# Reshaping a minibinder for a Katanobacteria CMP/dCMP-type deaminase domain protein

The target is a CMP/dCMP-type deaminase domain-containing protein from Katanobacteria, and the sequence below may be only one domain of it. The binder is a 92-residue minibinder.

Target sequence: MRTIHRQIKVEILCEDELSDEEMQILINAQHARLKAQAPLSHYWVGAALLSENGNWYSGCNVERGDYTSTTHAERNAIDSMIGAEGPAKIKILGISAAPAHWVLPKDLVNPMLRAFAVDDFCFACAGCLQVIWDNCCGDISVPLLVLTQDRVIARTTIGDAYPMRFGFESLGIDVKEGRKS

Starting binder sequence: SSDPVDRVAEIVAEQEDPDEWWAAVIVLRLLRRYRDEGEEAAIERARDFLQRRKIRESVRDALRDRILPRIREALADSGLDSFLDEIERIVS

Predicted starting complex, target first:
Amino acid sequence: MRTIHRQIKVEILCEDELSDEEMQILINAQHARLKAQAPLSHYWVGAALLSENGNWYSGCNVERGDYTSTTHAERNAIDSMIGAEGPAKIKILGISAAPAHWVLPKDLVNPMLRAFAVDDFCFACAGCLQVIWDNCCGDISVPLLVLTQDRVIARTTIGDAYPMRFGFESLGIDVKEGRKS
Amino acid sequence: SSDPVDRVAEIVAEQEDPDEWWAAVIVLRLLRRYRDEGEEAAIERARDFLQRRKIRESVRDALRDRILPRIREALADSGLDSFLDEIERIVS
């Protein structure tokens, strides 16, 4: 028996440690969250991305009466990119999620204590990780950011969030050239 | 605390509205740069982020109209009025 160990990395950031693009992504994701259609869960999710071509896109969760037809925020943002500019690589993607009308509890006023108070993070679900990966074009280093309901900022990469991957590269296909198949 | 950075960090924690929260975070980042690298570096950073990159207008408006007045009041005894005047000019 041979065992392979792989470390995954998640960085917990204070809000002043963000790059300008990272701040803009989270601002855009948080605004997109406010447009959510979530009458079943009352949980609003927004996503935003910057494409390789320098264009910004966003999306929100859109719940349906059967729930299983629900559109996830991440898919909404990525499909908006593709609808606008065709197949393209994601440069950076961010997610903001919280209950509707969520406010920060006043006892979490210290940003450093907020950053160390949470050990578990919810990034994209497995289905959304596949959708994100398909437009990372084989680049495991594409950054993913999450702003949690407690205003904790987490940064990882698609390679660390989705470590055992299947996709077009597994089939020898370029997503931009898949139109030939 | 009498430390201006700590006072602004408390204002950040008080914000319930997302635009006001990000506006306060922007001031916190600029104030830390002011402390670490000086006023000129902080003001050039403010011009780059708030004017040239055209950050979301609702955050700019929250900064100009609601957050800067609140921070100016909180920092009135800190000798930072000229710094806050430059930031206000940038977002006007």

Everything that follows, structures and verdicts alike, is a prediction model's reading of the interface; nothing was measured at the bench.

The site on the target is mixed. One helical stretch is strongly acidic, with Glu15, Asp16, Glu17 and Asp20. Beside it lie the nonpolar Leu18, Met23, Leu26 and Ile27, then the polar Gln24, Asn28, Gln30 and His31. A loop from Val103 to Lys106 and strand residues Leu147, Arg151 and Ile153 complete the surface. In the starting model, binder helix 2 does most of the work: Trp21 covers target Glu15, Leu147 and Arg151, while Trp22 sits among Leu18, Met23, Leu26 and Ile27. Binder arginines 29, 32, 45 and 53 face the acids. Each design below is built on the running best and judged against it.

1. The first design combines W22T and R29N, both in helix 2. Trp22 packs against target Leu18, Met23, Leu26 and Ile27 and hydrogen-bonds to Gln30. Arg29 packs on Asp16 and Met23, forms a salt bridge with Asp20 and hydrogen-bonds to the backbone of Leu18. W22T/R29N is probably a much worse binder, so the starting design stays in place. The model finds no placement it trusts, which leaves no new contacts to read. A likely reason is that threonine is too small to replace the indole's nonpolar surface, though the loss of Arg29 may share the blame.

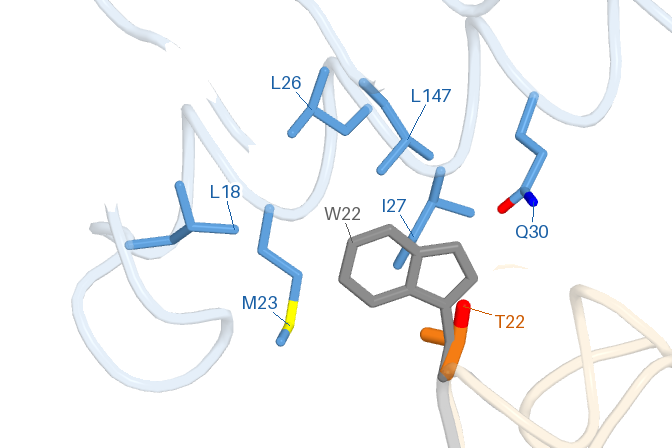
W22T, with the new side chain in orange, the old one in gray and target residues in blue, including Leu18, Met23, Leu26, Ile27 and Gln30, laid onto the earlier pose. The close-ups each come from a single predicted structure, whose polar contacts are dashed; only those that persist from model to model count as bonds in the text.

2. The next design pairs E16R, in the loop before helix 2, with R29Q. Glu16 packs on target Val103; Arg29 has the contacts described above. E16R/R29Q in the binder is likely a better binder than the running best, and both replacements are carried forward. The Arg16 side chain now hydrogen-bonds to the backbone of target Leu104. Gln29 gives up the salt bridge with Asp20 but hydrogen-bonds to the backbone of Glu15 and Leu18, still packing on Asp16 and Met23. Added polar contacts with the target backbone may explain the gain, but the two changes cannot be separated.

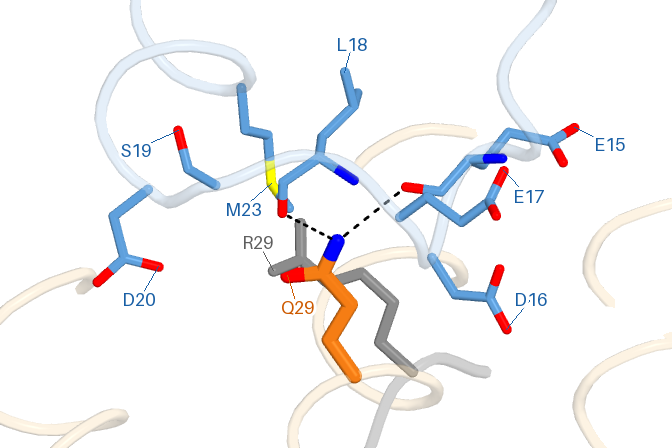
R29Q beside target Glu15, Asp16, Leu18, Asp20 and Met23.

3. This design carries W21R, R53P and R56L. Trp21 packs on target Glu15, Leu147, Arg151 and Ile153 and hydrogen-bonds to Glu15. Arg53 has only weak contact near Asp20 and Gln24, while Arg56 packs on Ile27 and His31 and hydrogen-bonds to His31. The interaction made by the W21R/R53P/R56L variant is predicted to lose a great deal of strength against the running best, which is kept. Again no reliable placement emerges. One plausible cause is that W21R swaps a broad aromatic surface for a positive charge near target Arg151.

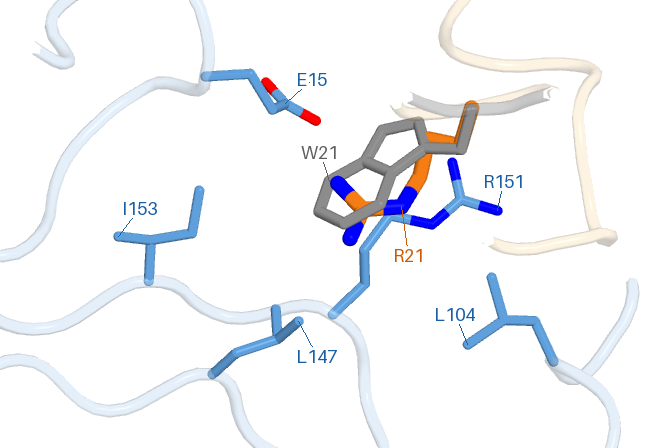
W21R laid onto the earlier pose, near target Glu15, Leu104, Leu147, Arg151 and Ile153.

4. Here R16S is joined by V25L. The Arg16 side chain hydrogen-bonds to the backbone of target Leu104, and Val25 packs on Glu15. One would expect the R16S/V25L variant to bind the target far more weakly than the running best, which remains unchanged. Ser16 makes no lasting contact, Leu25 still packs on Glu15, and the binder shifts, costing Trp21 its contacts with Glu15. Serine is probably too short to do arginine's job at the loop, although the bulkier Leu25 could also have prompted the shift.

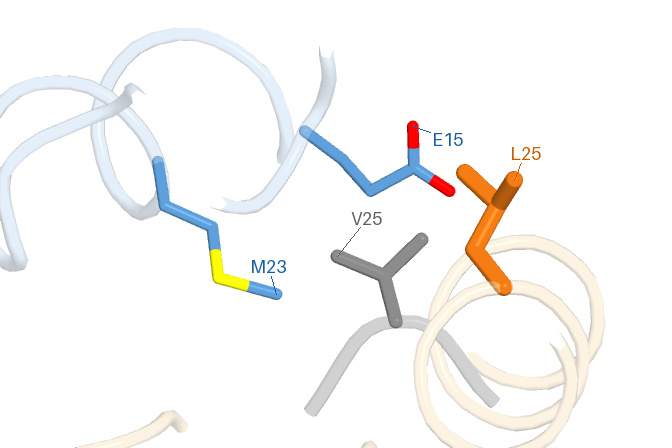
V25L beside target Glu15 and Met23.

5. Three replacements come together: Q29H, F49Y and R56K. Gln29 hydrogen-bonds to the backbone of target Glu15 and Leu18, Phe49 in helix 3 packs on Asp20 and Met23, and Arg56 in helix 4 packs on Ile27 and His31 while hydrogen-bonding to His31. Q29H/F49Y/R56K is probably a much worse binder, and none of it is kept. The model offers no dependable pose, so the contacts cannot say which change is responsible.

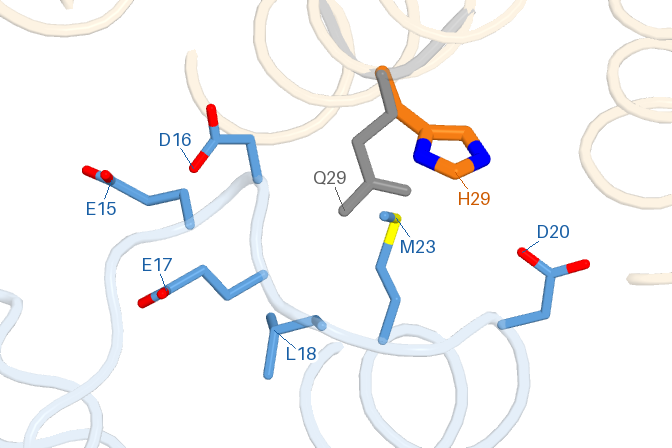
Q29H laid onto the earlier pose, near target Glu15, Asp16, Leu18, Asp20 and Met23.

6. R56L returns, now with R89A in helix 5. Arg56 has the Ile27 and His31 contacts just described; Arg89 has no lasting contact with the target. R56L/R89A in the binder is likely a better binder than the running best, and it becomes the new one. Leu56 loses the hydrogen bond to His31 but still packs on Ile27 and His31, perhaps because a nonpolar side chain suits Ile27 well. Since R56L was also present in design 3, the failure there more likely stems from W21R or R53P.

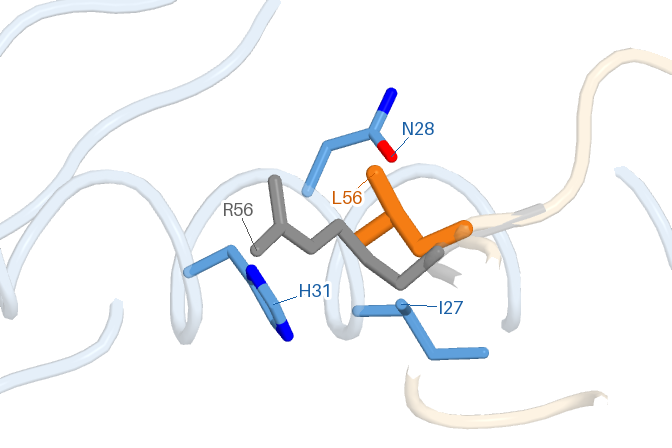
R56L beside target Ile27, Asn28 and His31.

7. D17S and L28K are tried next. Asp17 only grazes target Leu104, and Leu28 packs on Asp16. The interaction made by the D17S/L28K variant is predicted to lose strength against the running best, so neither change is retained. Lys28 does form salt bridges with Glu15 and Asp16, as its charge would suggest. Elsewhere, however, hydrogen bonds from Val12 to Arg151, Arg16 to Leu104 and Trp21 to Glu15 disappear. The new charge pairs evidently do not make up for whatever is lost.

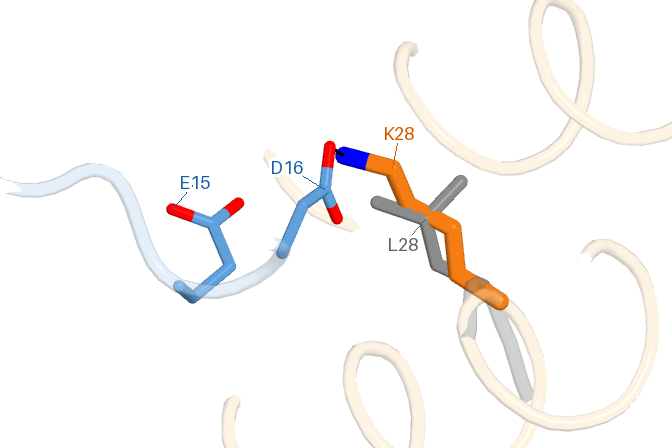
L28K beside target Glu15 and Asp16.

8. This design replaces three contact residues: L28S, R45M and F49L. Leu28 packs on target Asp16, Arg45 forms a salt bridge with Asp20, and Phe49 packs on Asp20 and Met23. One would expect the L28S/R45M/F49L variant to bind the target far more weakly than the running best, which stands. Ser28 has no lasting contact, Met45 scarcely meets Asp20, and Leu49 keeps only Met23. The likeliest common thread is lost contact with the acids, since methionine has no charge to offer Asp20.

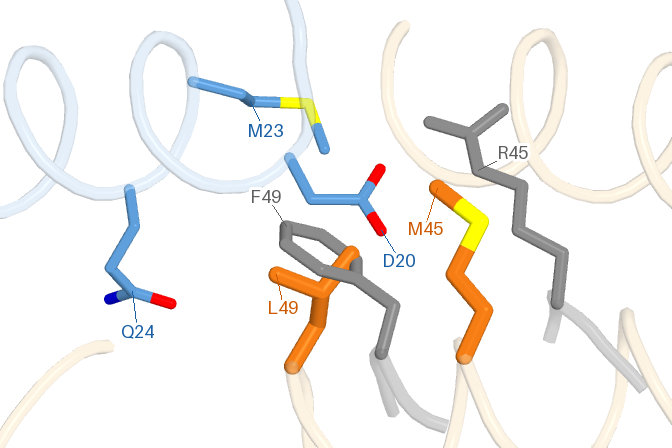
R45M and F49L beside target Asp20, Met23 and Gln24.

9. V25A and L28F alter the outer face of helix 2, where Val25 packs on target Glu15 and Leu28 on Asp16. V25A/L28F is probably a much worse binder, and the running best is retained. Ala25 still packs on Glu15, but Phe28 packs on Val109 and Asn110 instead of Asp16, and the whole binder moves. New contacts form at Val109 and Lys106, while Trp21 loses its hydrogen bond to Glu15. The bulk of phenylalanine may favor this different placement.

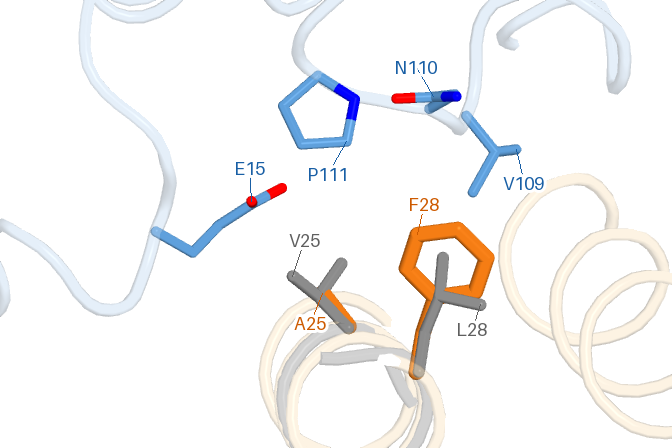
V25A and L28F beside target Glu15, Val109, Asn110 and Pro111, with the old binder laid onto the new pose.

10. W22V comes with V59T in helix 4. Trp22 has the same nonpolar pocket and Gln30 hydrogen bond as at the outset; Val59 lightly touches target Ile27. W22V/V59T in the binder is likely a far poorer binder than the running best and is set aside. No trustworthy pose results. Valine is nonpolar, unlike the threonine of design 1, which suggests that the size of Trp22 matters as well as its greasiness.

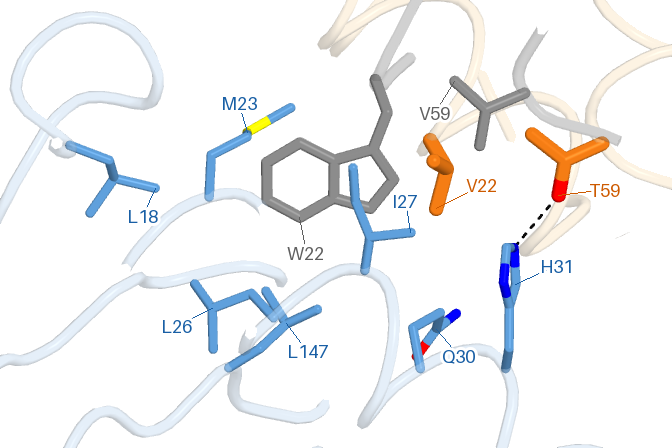
W22V and V59T near target Leu18, Met23, Leu26, Ile27, Gln30 and His31.

11. A13D, P18T and Q29F are combined. The backbone of Ala13 hydrogen-bonds to target Arg151, Pro18 packs on Gln30 and Trp102, and the Gln29 side chain hydrogen-bonds to the backbone of Glu15, Asp16 and Leu18. The interaction made by the A13D/P18T/Q29F variant is predicted to lose much of its strength against the running best, which carries on. Asp13 gains a salt bridge with Arg151 and Thr18 packs on Ile27 and Gln30, but Phe29 only packs on Asp16 and the pose shifts. Phenylalanine cannot replace glutamine's side-chain hydrogen bonds, a probable part of the loss.

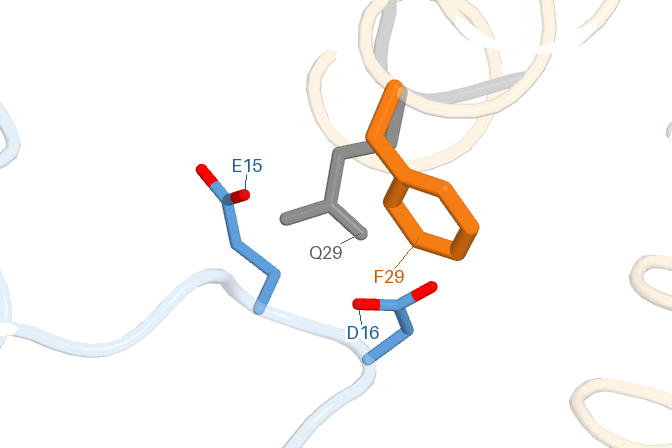
Q29F beside target Glu15 and Asp16, with the old binder laid onto the new pose.

12. R53S, I55S and E88A follow. Arg53 and Ile55 have only marginal contact, near target Asp20 and Gln24 and near Ile27 respectively, and Glu88 has none that lasts. One would expect the R53S/I55S/E88A variant to bind the target more tightly than the running best, and all three replacements are carried forward. Ser55 hydrogen-bonds to Gln24 and Asn28, and its backbone to His31; Leu56 now also packs on Gln24. A small polar residue plausibly suits these polar neighbors. The three hydrogen bonds lost in design 7 vanish here too, so their loss alone need not be decisive.

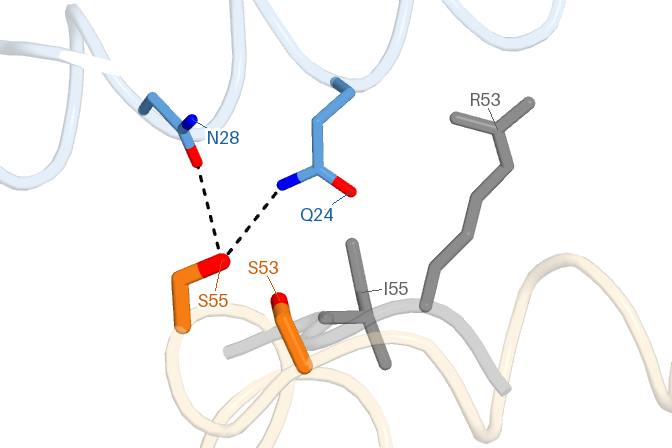
R53S and I55S beside target Gln24 and Asn28, with the old binder laid onto the new pose.

13. Helix 3 receives R45E and R52Y. Arg45 forms a salt bridge with target Asp20, while Arg52 lies only loosely near Asp20, Gln24 and Trp56. R45E/R52Y is probably a much worse binder, and the running best holds. Glu45 now sets a negative charge close to Asp20, and Tyr52 has no lasting contact. Repulsion in place of attraction at Asp20 is the likely reason.

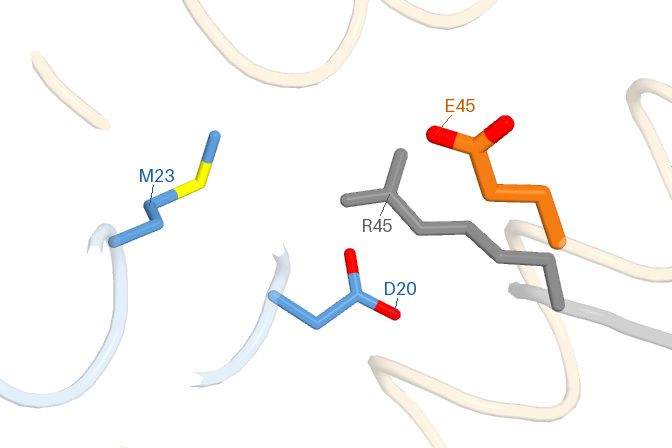
R45E beside target Asp20 and Met23.

14. R16D, D19N and F49Y are introduced together. Arg16 packs on target Leu104 and hydrogen-bonds to its backbone, Asp19 hydrogen-bonds to His31, and Phe49 packs on Asp20 and Met23. R16D/D19N/F49Y in the binder is likely a far poorer binder than the running best, and nothing is adopted. Tyr49 gains a hydrogen bond to the backbone of Glu15, but Asp16 and Asn19 keep only faint contacts and the pose shifts. The lost polar contacts at positions 16 and 19 probably outweigh the tyrosine's gain.

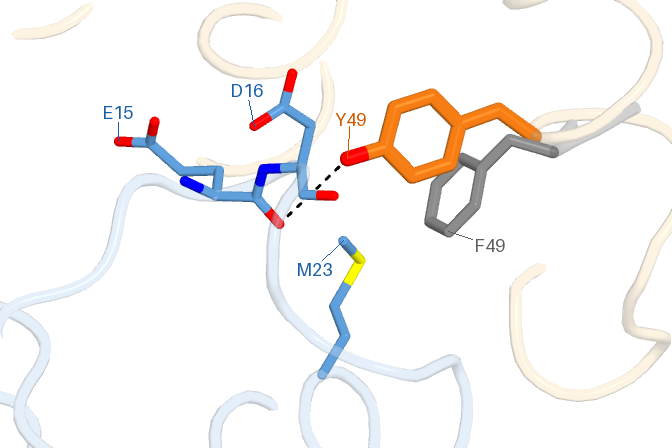
F49Y beside target Glu15, Asp16 and Met23, with the old binder laid onto the new pose.

15. R32K is paired with V59R. Arg32 packs on target Asp16 and forms a salt bridge with it; Val59 lightly touches Ile27 and His31. The interaction made by the R32K/V59R variant is predicted to lose much of its strength against the running best, which is left as it was. Lys32 makes no lasting contact despite keeping the positive charge, while Arg59 packs on Ile27. The missing salt bridge with Asp16 is a reasonable explanation, though V59R may contribute.

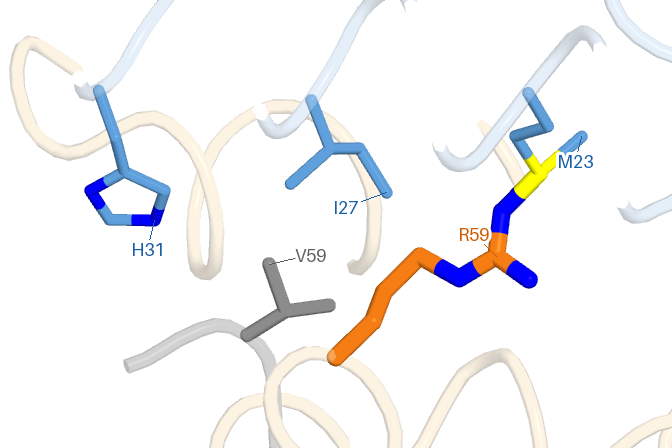
V59R beside target Met23, Ile27 and His31.

The overall best is therefore the design from paragraph 12, which carries E16R, R29Q, R53S, I55S, R56L, E88A and R89A. It is predicted to bind far more tightly than the starting design, with a confidently modelled interface.

Final binder sequence: SSDPVDRVAEIVAEQRDPDEWWAAVIVLQLLRRYRDEGEEAAIERARDFLQRSKSLESVRDALRDRILPRIREALADSGLDSFLDEIAAIVS

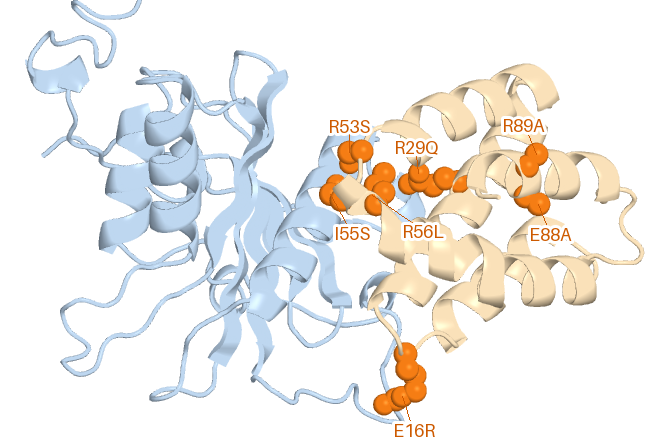
The whole final complex, with the target in pale blue, the binder in pale orange and the side chains that differ from the start as orange spheres.

What this target wants, as far as the predictions go, is a helix 2 that keeps both tryptophans. Trp22 fills the nonpolar patch around Leu18, Met23, Leu26 and Ile27, and neither threonine nor valine preserves a reliable pose; Trp21 covers Glu15, Leu147 and Arg151. Position 29 favors glutamine, whose side chain reaches the backbone of Glu15 and Leu18, over the asparagine, histidine or phenylalanine tried there. Leucine at 28 and valine at 25 also outlast their alternatives.

Around the acids, the predictions favor arginine at 32 for Asp16 and at 45 for Asp20, with Phe49 packing alongside. Arginine at 16 suits the Leu104 loop better than serine or aspartate appears to. In helix 4, a small polar serine at 55 and a nonpolar leucine at 56 fit the surface from Gln24 to His31. The things to avoid are shrinking the tryptophans, placing a negative charge beside Asp20, and trading a well-placed contact for a new charge pair in the hope that it will compensate. Most of these replacements were tested in combination, so the lessons for single positions remain provisional.